User: A glutamate sits right beside a cysteine in a loop of my target, a zinc finger DksA/TraR C4-type domain-containing protein from Rheinheimera. How does my nanobody meet that site?

Target: MSITPQIVAKQRLVAELSELEQQIKAELRSEQHQLGTELLMVLEQHLVSFWPDLTKGRLYWPLQKSMSRLEAVLAALSQLDLNMYGICADCEKNIEPERLLHDPATQRCSRCQSLFK

Starting nanobody: QVQLVESGGGLVQPGGSLRLSCAASGFTLSHYLVAWFRQAPGKEREGVSWLFSKSGRTTYVDSVKDRFTISRHNANNTVYLQMNMLKPEDTAIYYCAAAENRSRASLPPSYLYWGQGTQVTVSS

Modelled complex:
């Protein structure tokens, strides 16, 4: 009897979500700009699941990577909840298991990823 | 004009059935991920059922699995939700929604188009 790969993936994603939340807050606190302070105040009023939408059109260059990663992690968690995990976002075929083992937030199979960038 | 319009709600006794319709105008519904959400009084809007655009795959939350069936009829640009064995806890306003991708498909902000909703009430 083994732990299902999806349970392990969910545990990894939940841990990373917590780290990203703290990392984004720390990045915004370390910026001494009016926009960074204002954005932090908005984000702290909302669940982390809404943060990518709240920052659309407001992204700082320093947050771009963190928010892109957050969006991928949230997408994977949503897909686990909806029995959609491991299905390519573009072609709807199965994502290679080894890609998901390497990165549980993987959204595209290798073929579609090469077209995406 | 892009629009989604739900219909088919009503009052039904426990154990009964209803069929909801979601008709789209101004865009081709079969190109989108289509979902049904519901919102009970005092609760958050929650996803219920999803229909994938390319594969035609369907998925459901556990509480409605084997009772609800989502389907698409491309000729009339309409998606349906057949609801059988209805329970009082299924009472809610039901919304049809469409999204370009499945990113965060459980979350309302990921959806581009929404209907105005149709009331389903299950009581004796």
């Amino acid at each position: 009897m083994s732990i299902t790969p999806q349970i392990v993936a969910k545990q990894r994603l939940v841990a990373e979500l917590s780290e990203l939340e703290q990392q984004i807050k720390a990045e915004l606190r370390s910026e001494q700009h009016q926009l960074g302070t204002e954005l932090l105040m908005v984000l702290e009023q909302h669940l982390v699941s809404f943060w990518p939408d709240l920052t659309k059109g407001r992204l700082y260059w320093p947050l771009q990577k963190s928010m892109s990663r957050l969006e991928a992690v949230l997408a994977a968690l949503s897909q686990l909840d909806l029995n959609m995990y491991g299905i390519c976002a573009d072609c709807e075929k199965n994502i290679e298991p080894e890609r998901l083992l390497h990165d549980p937030a993987t959204q595209r199979c290798s073929r579609c990823q090469s077209l995406f960038k | 004009q892009v629009q989604l319009v739900e219909s088919g709600g009503g009052l039904v006794q426990p154990g009964g059935s209803l069929r909801l319709s979601c008709a789209a105008s101004g865009f081709t519904l079969s190109h989108y991920l289509v979902a049904w959400f519901r919102q009970a009084p005092g609760k958050e809007r929650e996803g219920v059922s999803w229909l994938f655009s390319k594969s035609g795959r369907t998925t459901y939350v556990d509480s409605v699995k084997d009772r609800f069936t989502i389907s698409r009829h491309n000729a009339n640009n309409t998606v349906y939700l057949q609801m059988n064995m209805l329970k009082p806890e299924d009472t809610a306003i039901y919304y049809c929604a469409a999204a370009e991708n499945r990113s965060r498909a459980s979350l309302p902000p990921s959806y581009l188009y929404w209907g105005q909703g149709t009331q389903v009430t299950v009581s004796s």

Reply: The structures and binding outcomes here are all computer predictions, not measurements. Numbering runs sequentially along each chain, without an antibody scheme.

That glutamate, target Glu92, hydrogen-bonds with binder Ser53, Lys54 and Ser55 in CDR2 and pairs with Arg102 in CDR3. Binder Trp50 and Phe52 cover a hydrophobic patch of target Leu82, Met84 and Ile87, while CDR3 also reaches the target's helices.

User: What does Thr59Glu + Arg104Tyr do to affinity for the target?

Reply: It sharply reduces predicted affinity. Binder Thr59 in CDR2 ordinarily hydrogen-bonds to target Leu82's backbone and touches Met84, while binder Arg104 in CDR3 forms a salt bridge with target Asp53 and rests on Ala75. The variant has no reliable pose, and this trial cannot separate the swaps.

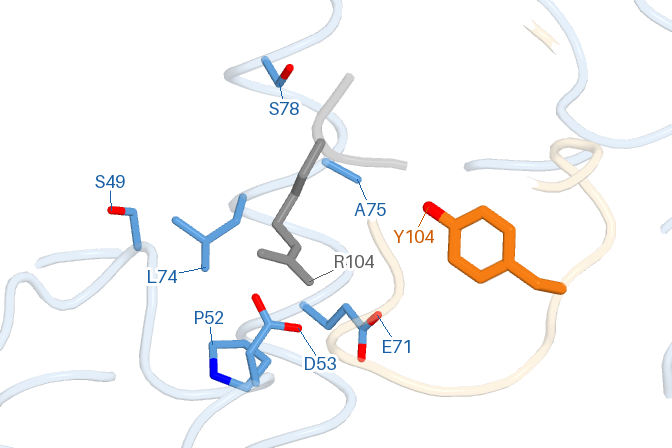
Arg104Tyr is overlaid on the earlier pose, with the old side chain gray, the new one orange and target residues, including Asp53 and Ala75, blue. Throughout, dashed lines are the polar contacts of just the one model drawn; the discussion ignores those that don't recur across predictions.

User: Does Arg104Gly make the association less stable?

Reply: Yes, the modelled association is less stable. Glycine has no side chain to reach target Asp53 or Ala75, which may explain the loss, though the variant cannot be placed with confidence. The starting design remains the running best.

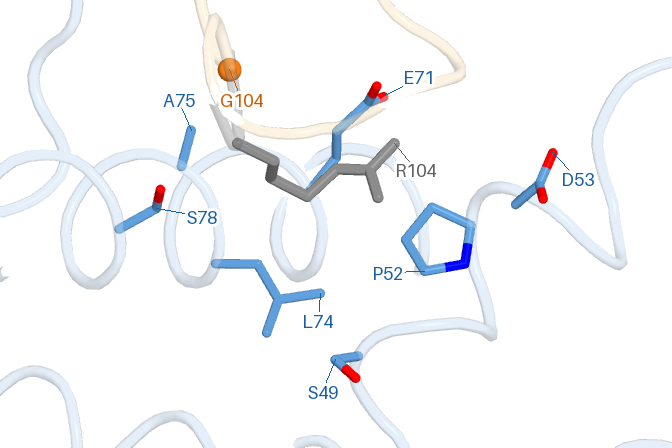
Arg104Gly is shown near target Asp53, Glu71 and Ala75.

User: How does Phe52Tyr stack up against the running best?

Reply: It comes out ahead in predicted binding and becomes the running best. In CDR2, phenylalanine touches target Met84, Ile87 and Glu92, whereas tyrosine, with its added hydroxyl, keeps only Met84. Binder Arg57 moves from target Ile87 to Met84, and binder Pro109 meets target Asp53. These mixed changes don't clearly explain the gain.

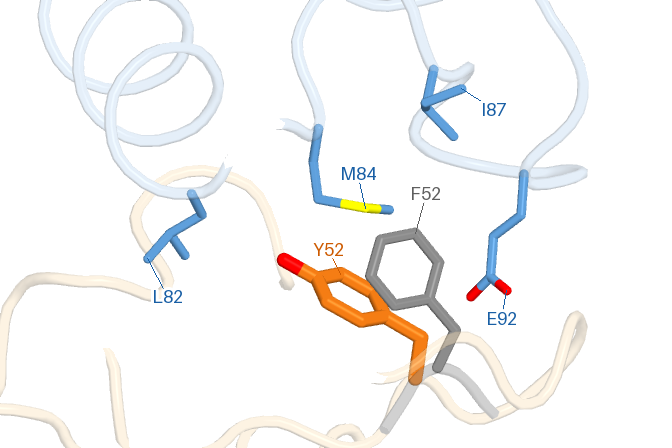
Phe52Tyr is shown with target Leu82, Met84, Ile87 and Glu92.

User: Does Arg104Pro help or hurt?

Reply: It hurts predicted binding badly. In the running best, binder Arg104 pairs with target Asp53 and Glu71 and lies against Leu74 and Ala75. Proline yields no dependable pose, plausibly because it lacks arginine's reach and charge and also constrains the loop.

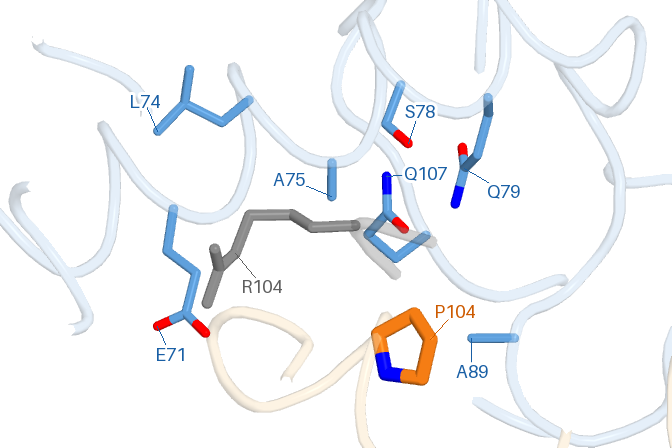
Arg104Pro is overlaid on the earlier pose near target Glu71, Leu74 and Ala75.

User: What happens to affinity with Ser53Asn + Arg104Asn?

Reply: Computed affinity falls steeply. Binder Ser53 only grazes target Glu92 here, whereas binder Arg104 holds salt bridges that a short, neutral asparagine cannot make. That points toward position 104, but the swaps come together and leave no trustworthy pose.

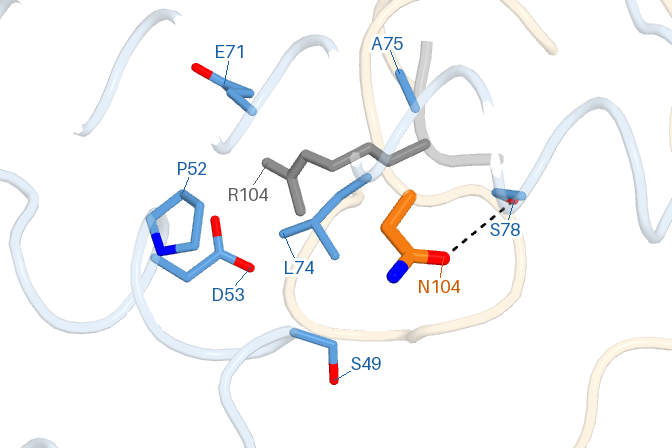
Arg104Asn is shown near target Asp53, Glu71 and Leu74.

User: Does Ser55Thr + Thr59Ser destabilize the complex?

Reply: Yes, the complex is predicted to be less stable. Both CDR2 swaps retain a hydroxyl: binder Thr55 keeps the hydrogen bonds to target Glu92, and binder Ser59 keeps the one to target Leu82's backbone while adding some packing. Binder Leu107 leaves target Ser49, but the contacts offer no clear cause.

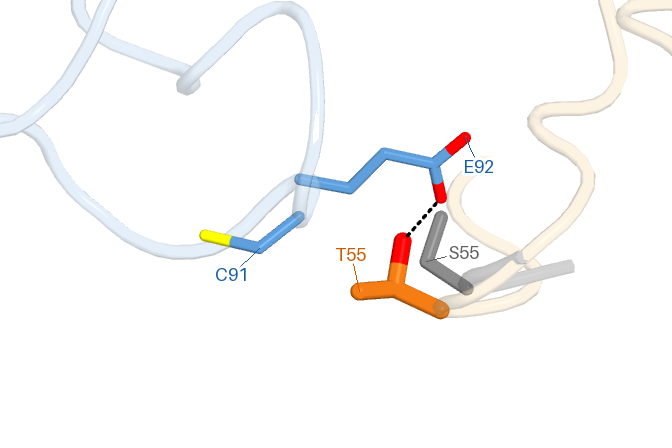
Ser55Thr is shown beside target Cys91 and Glu92.

User: How does Arg102Ala + Leu107His compare with the running best?

Reply: It is far ahead in predicted binding, and both CDR3 swaps carry forward. Binder position 102 gives up its salt bridge to target Glu92, and the alanine nestles against target Ala89 with a hydrogen bond between backbones. Binder position 107 trades target Ser49 for packing against Phe50 and Asp53, plus a hydrogen bond to Asp53.

Histidine's polar ring may suit that aromatic and acidic pair, but neither swap is isolated. Binder Arg104 loses both salt bridges here, so its value probably goes beyond charge.

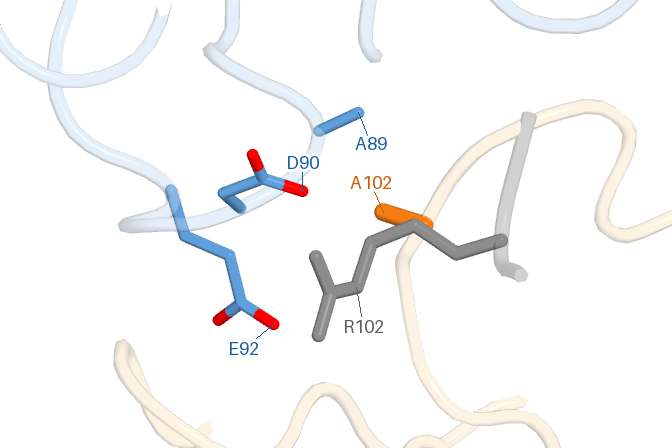
Arg102Ala is shown with target Ala89, Asp90 and Glu92.

User: Is Arg104Lys + Ser106Ile a help or a hindrance?

Reply: It is a large hindrance to modelled binding. Binder Arg104 hydrogen-bonds to target Ser49's backbone and rests on Leu74 and Ala75, whereas lysine holds no lasting contact despite its matching charge. Binder position 106 exchanges a hydrogen bond to target Ser78 for packing against Ser78, Gln79 and Met84. The pose shifts, and either swap could contribute.

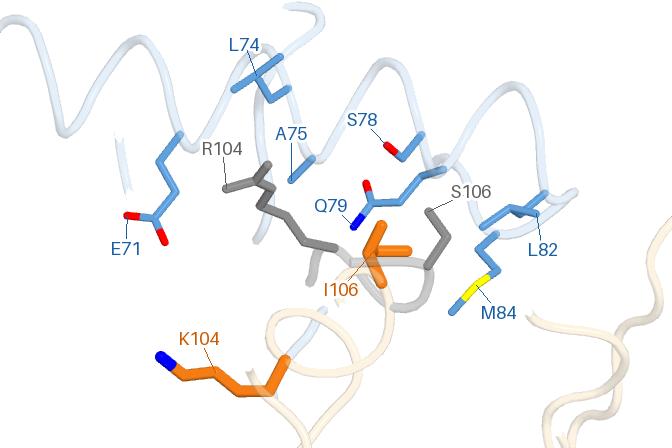
Arg104Lys + Ser106Ile is shown with target Leu74, Ala75, Ser78 and Met84.

User: What does Ser53Asn + Ser106Phe do to affinity?

Reply: It leaves predicted affinity about the same, so neither swap is kept. Binder Asn53 holds target Glu92 through its backbone alone. Binder Phe106 replaces serine's hydrogen bond with packing against target Ser78, Gln79, Leu82 and Met84. Gains and losses may cancel, but bulk at 106 seems tolerable.

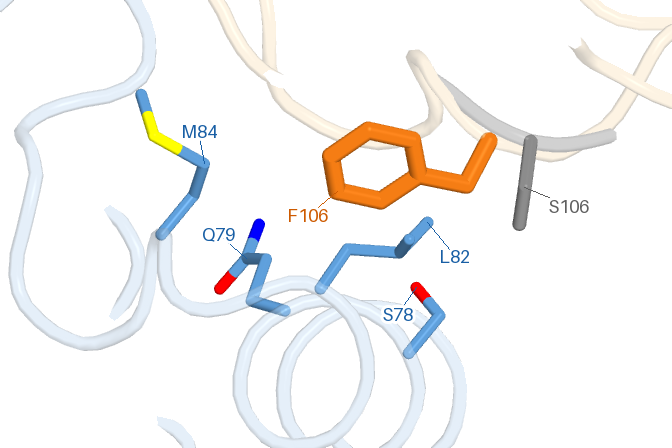
Ser106Phe is shown with target Ser78, Gln79, Leu82 and Met84.

User: Does Ser103Ala make the association less stable?

Reply: No, computed stability is about the same, and the running best stands. This CDR3 serine only brushes target Ala75, Ala89 and Gln107. Alanine's contacts are similarly faint, suggesting the hydroxyl contributes little.

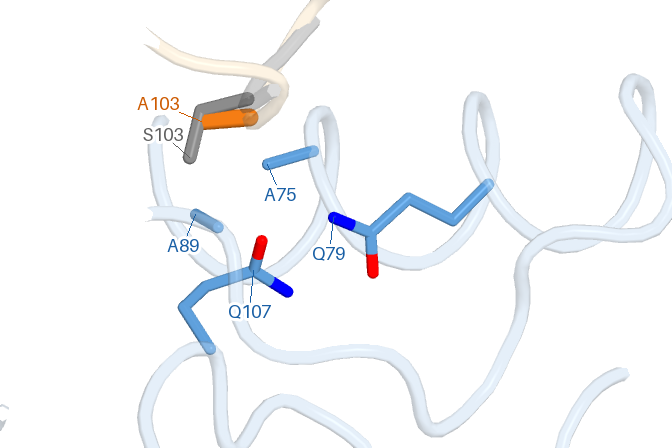
Ser103Ala is shown near target Ala75, Gln79, Ala89 and Gln107.

User: Where does Tyr52Lys + Ala102Leu stand against the running best?

Reply: It falls behind in predicted binding. Binder Lys52 touches target Met84 and Glu92, as tyrosine now does. Binder Leu102 reaches target Gln107 but loses the backbone bond to Ala89, and binder Ser53 loses its bonds to target Glu92. Either the missing ring or the added bulk could be unsettling these loops.

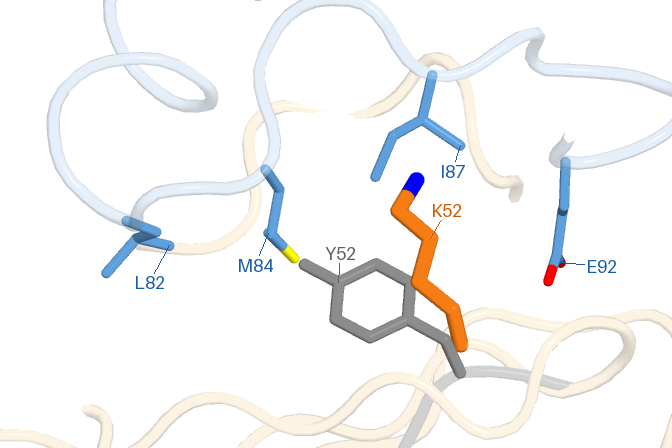
Tyr52Lys is shown with target Met84, Ile87 and Glu92.

User: Does Ser103Gly + Ala105Leu help or hurt?

Reply: It helps predicted binding, and this becomes the running best. Both old CDR3 residues hardly reach the target. Now binder Gly103's backbone hydrogen-bonds to target Gln79, while binder Leu105 bonds through its backbone to target Ser78 and lies against Gln79, Leu82 and Met84. Binder Ala102 lets go of target Ala89. Glycine may let the loop settle as leucine covers the hydrophobic patch, though the credit cannot be divided.

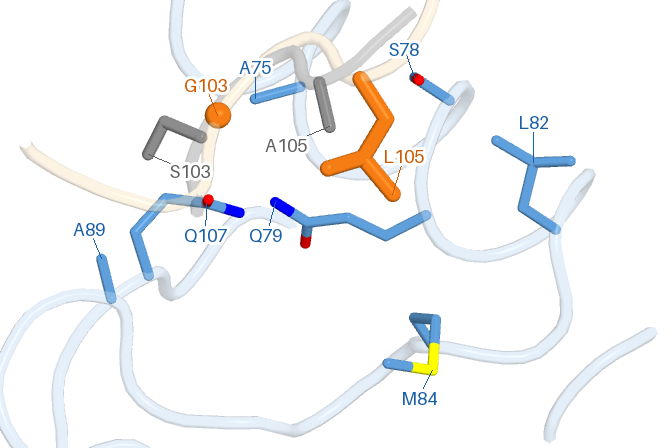
Ser103Gly + Ala105Leu is shown with target Ser78, Gln79, Leu82 and Met84.

User: How does Ser53Tyr + Pro109Asp affect affinity?

Reply: It reduces expected affinity. Binder Tyr53 keeps only the backbone bond to target Glu92. In CDR3, Pro109 skims target Phe50 and Asp53, whereas aspartate puts a negative charge beside that same Asp53, and binder His107 stops packing there. Repulsion is a plausible cause, though this trial doesn't isolate it.

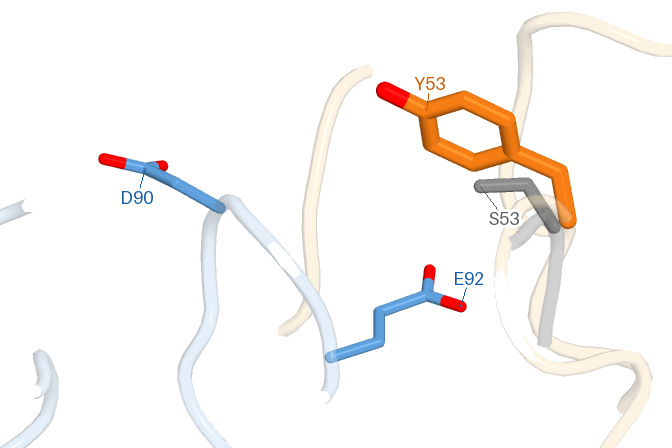
Ser53Tyr is shown beside target Asp90 and Glu92.

User: Does Ser53Gly weaken the association?

Reply: No, modelled stability is roughly unchanged, and serine stays. Glycine loses both hydrogen bonds to target Glu92, so those bonds appear dispensable. That strengthens the suspicion against Pro109Asp in the previous trial, although tyrosine's bulk could also matter.

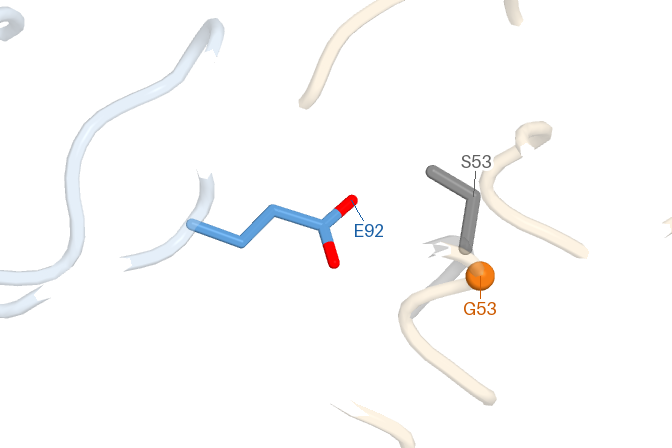
Ser53Gly is shown beside target Glu92.

User: How does Tyr52Trp + Leu105Tyr stack up?

Reply: It trails the running best in predicted binding. Binder Trp52 covers target Met84, Ile87 and Glu92, and binder Tyr105 covers target Gln79, Leu82 and Met84, just as their predecessors do. However, hydrogen bonds disappear between binder position 105 and target Ser78, binder Thr59 and target Leu82, and binder Asn101 and target Asp90. One or both larger rings may hold the surfaces apart.

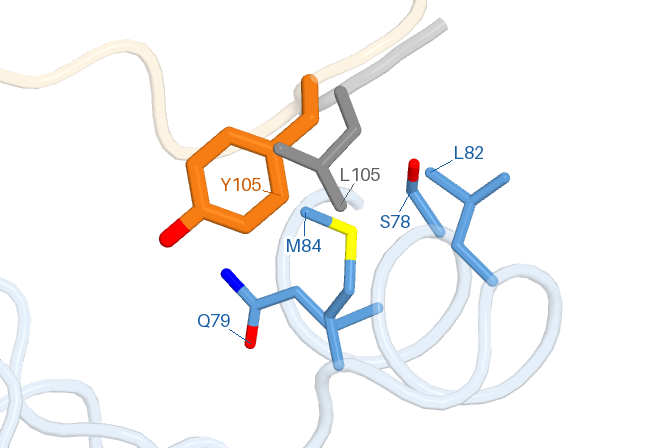
Leu105Tyr is shown with target Ser78, Gln79, Leu82 and Met84.

User: Which design is best overall?

Reply: The one carrying Phe52Tyr + Arg102Ala + Ser103Gly + Ala105Leu + Leu107His. It is predicted to bind far better than the start, with a confidently modelled interface.

Final nanobody: QVQLVESGGGLVQPGGSLRLSCAASGFTLSHYLVAWFRQAPGKEREGVSWLYSKSGRTTYVDSVKDRFTISRHNANNTVYLQMNMLKPEDTAIYYCAAAENAGRLSHPPSYLYWGQGTQVTVSS

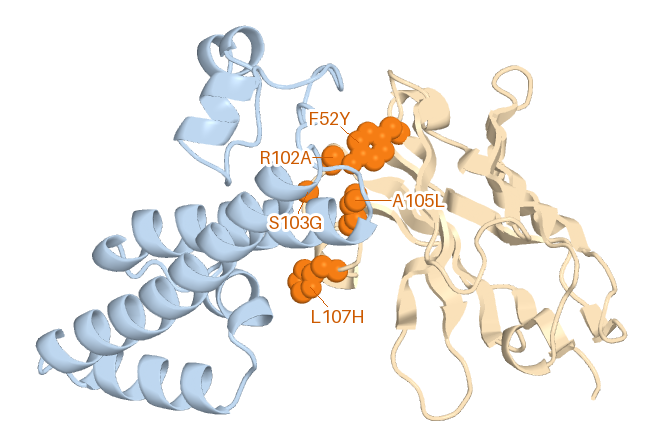
The whole final complex is shown with the target pale blue, the binder pale orange and side chains that differ from the start as orange spheres.

User: What does this target want from a binder?

Reply: Against the helices, the predictions favor keeping binder Arg104, which in the final design pairs with target Asp53 and Glu71 and lies along Leu74 and Ala75. Every variant replacing it fares worse, including the one with lysine. They also favor a polar ring, His107, facing target Phe50 and Asp53, in combination with a small Ala102 on the binder.

Over target Leu82, Met84 and Ile87, they favor binder Tyr52 and an aliphatic Leu105, the latter alongside flexible Gly103. Binder Lys54 and Ser55 hydrogen-bond to the target's Glu92 loop and binder Thr59 to target Leu82, while binder position 53 is more forgiving.

The paired trials suggest avoiding an acidic side chain near target Asp53, enlarging binder positions 52 and 105 together, or exchanging the binder's serine and threonine at 55 and 59.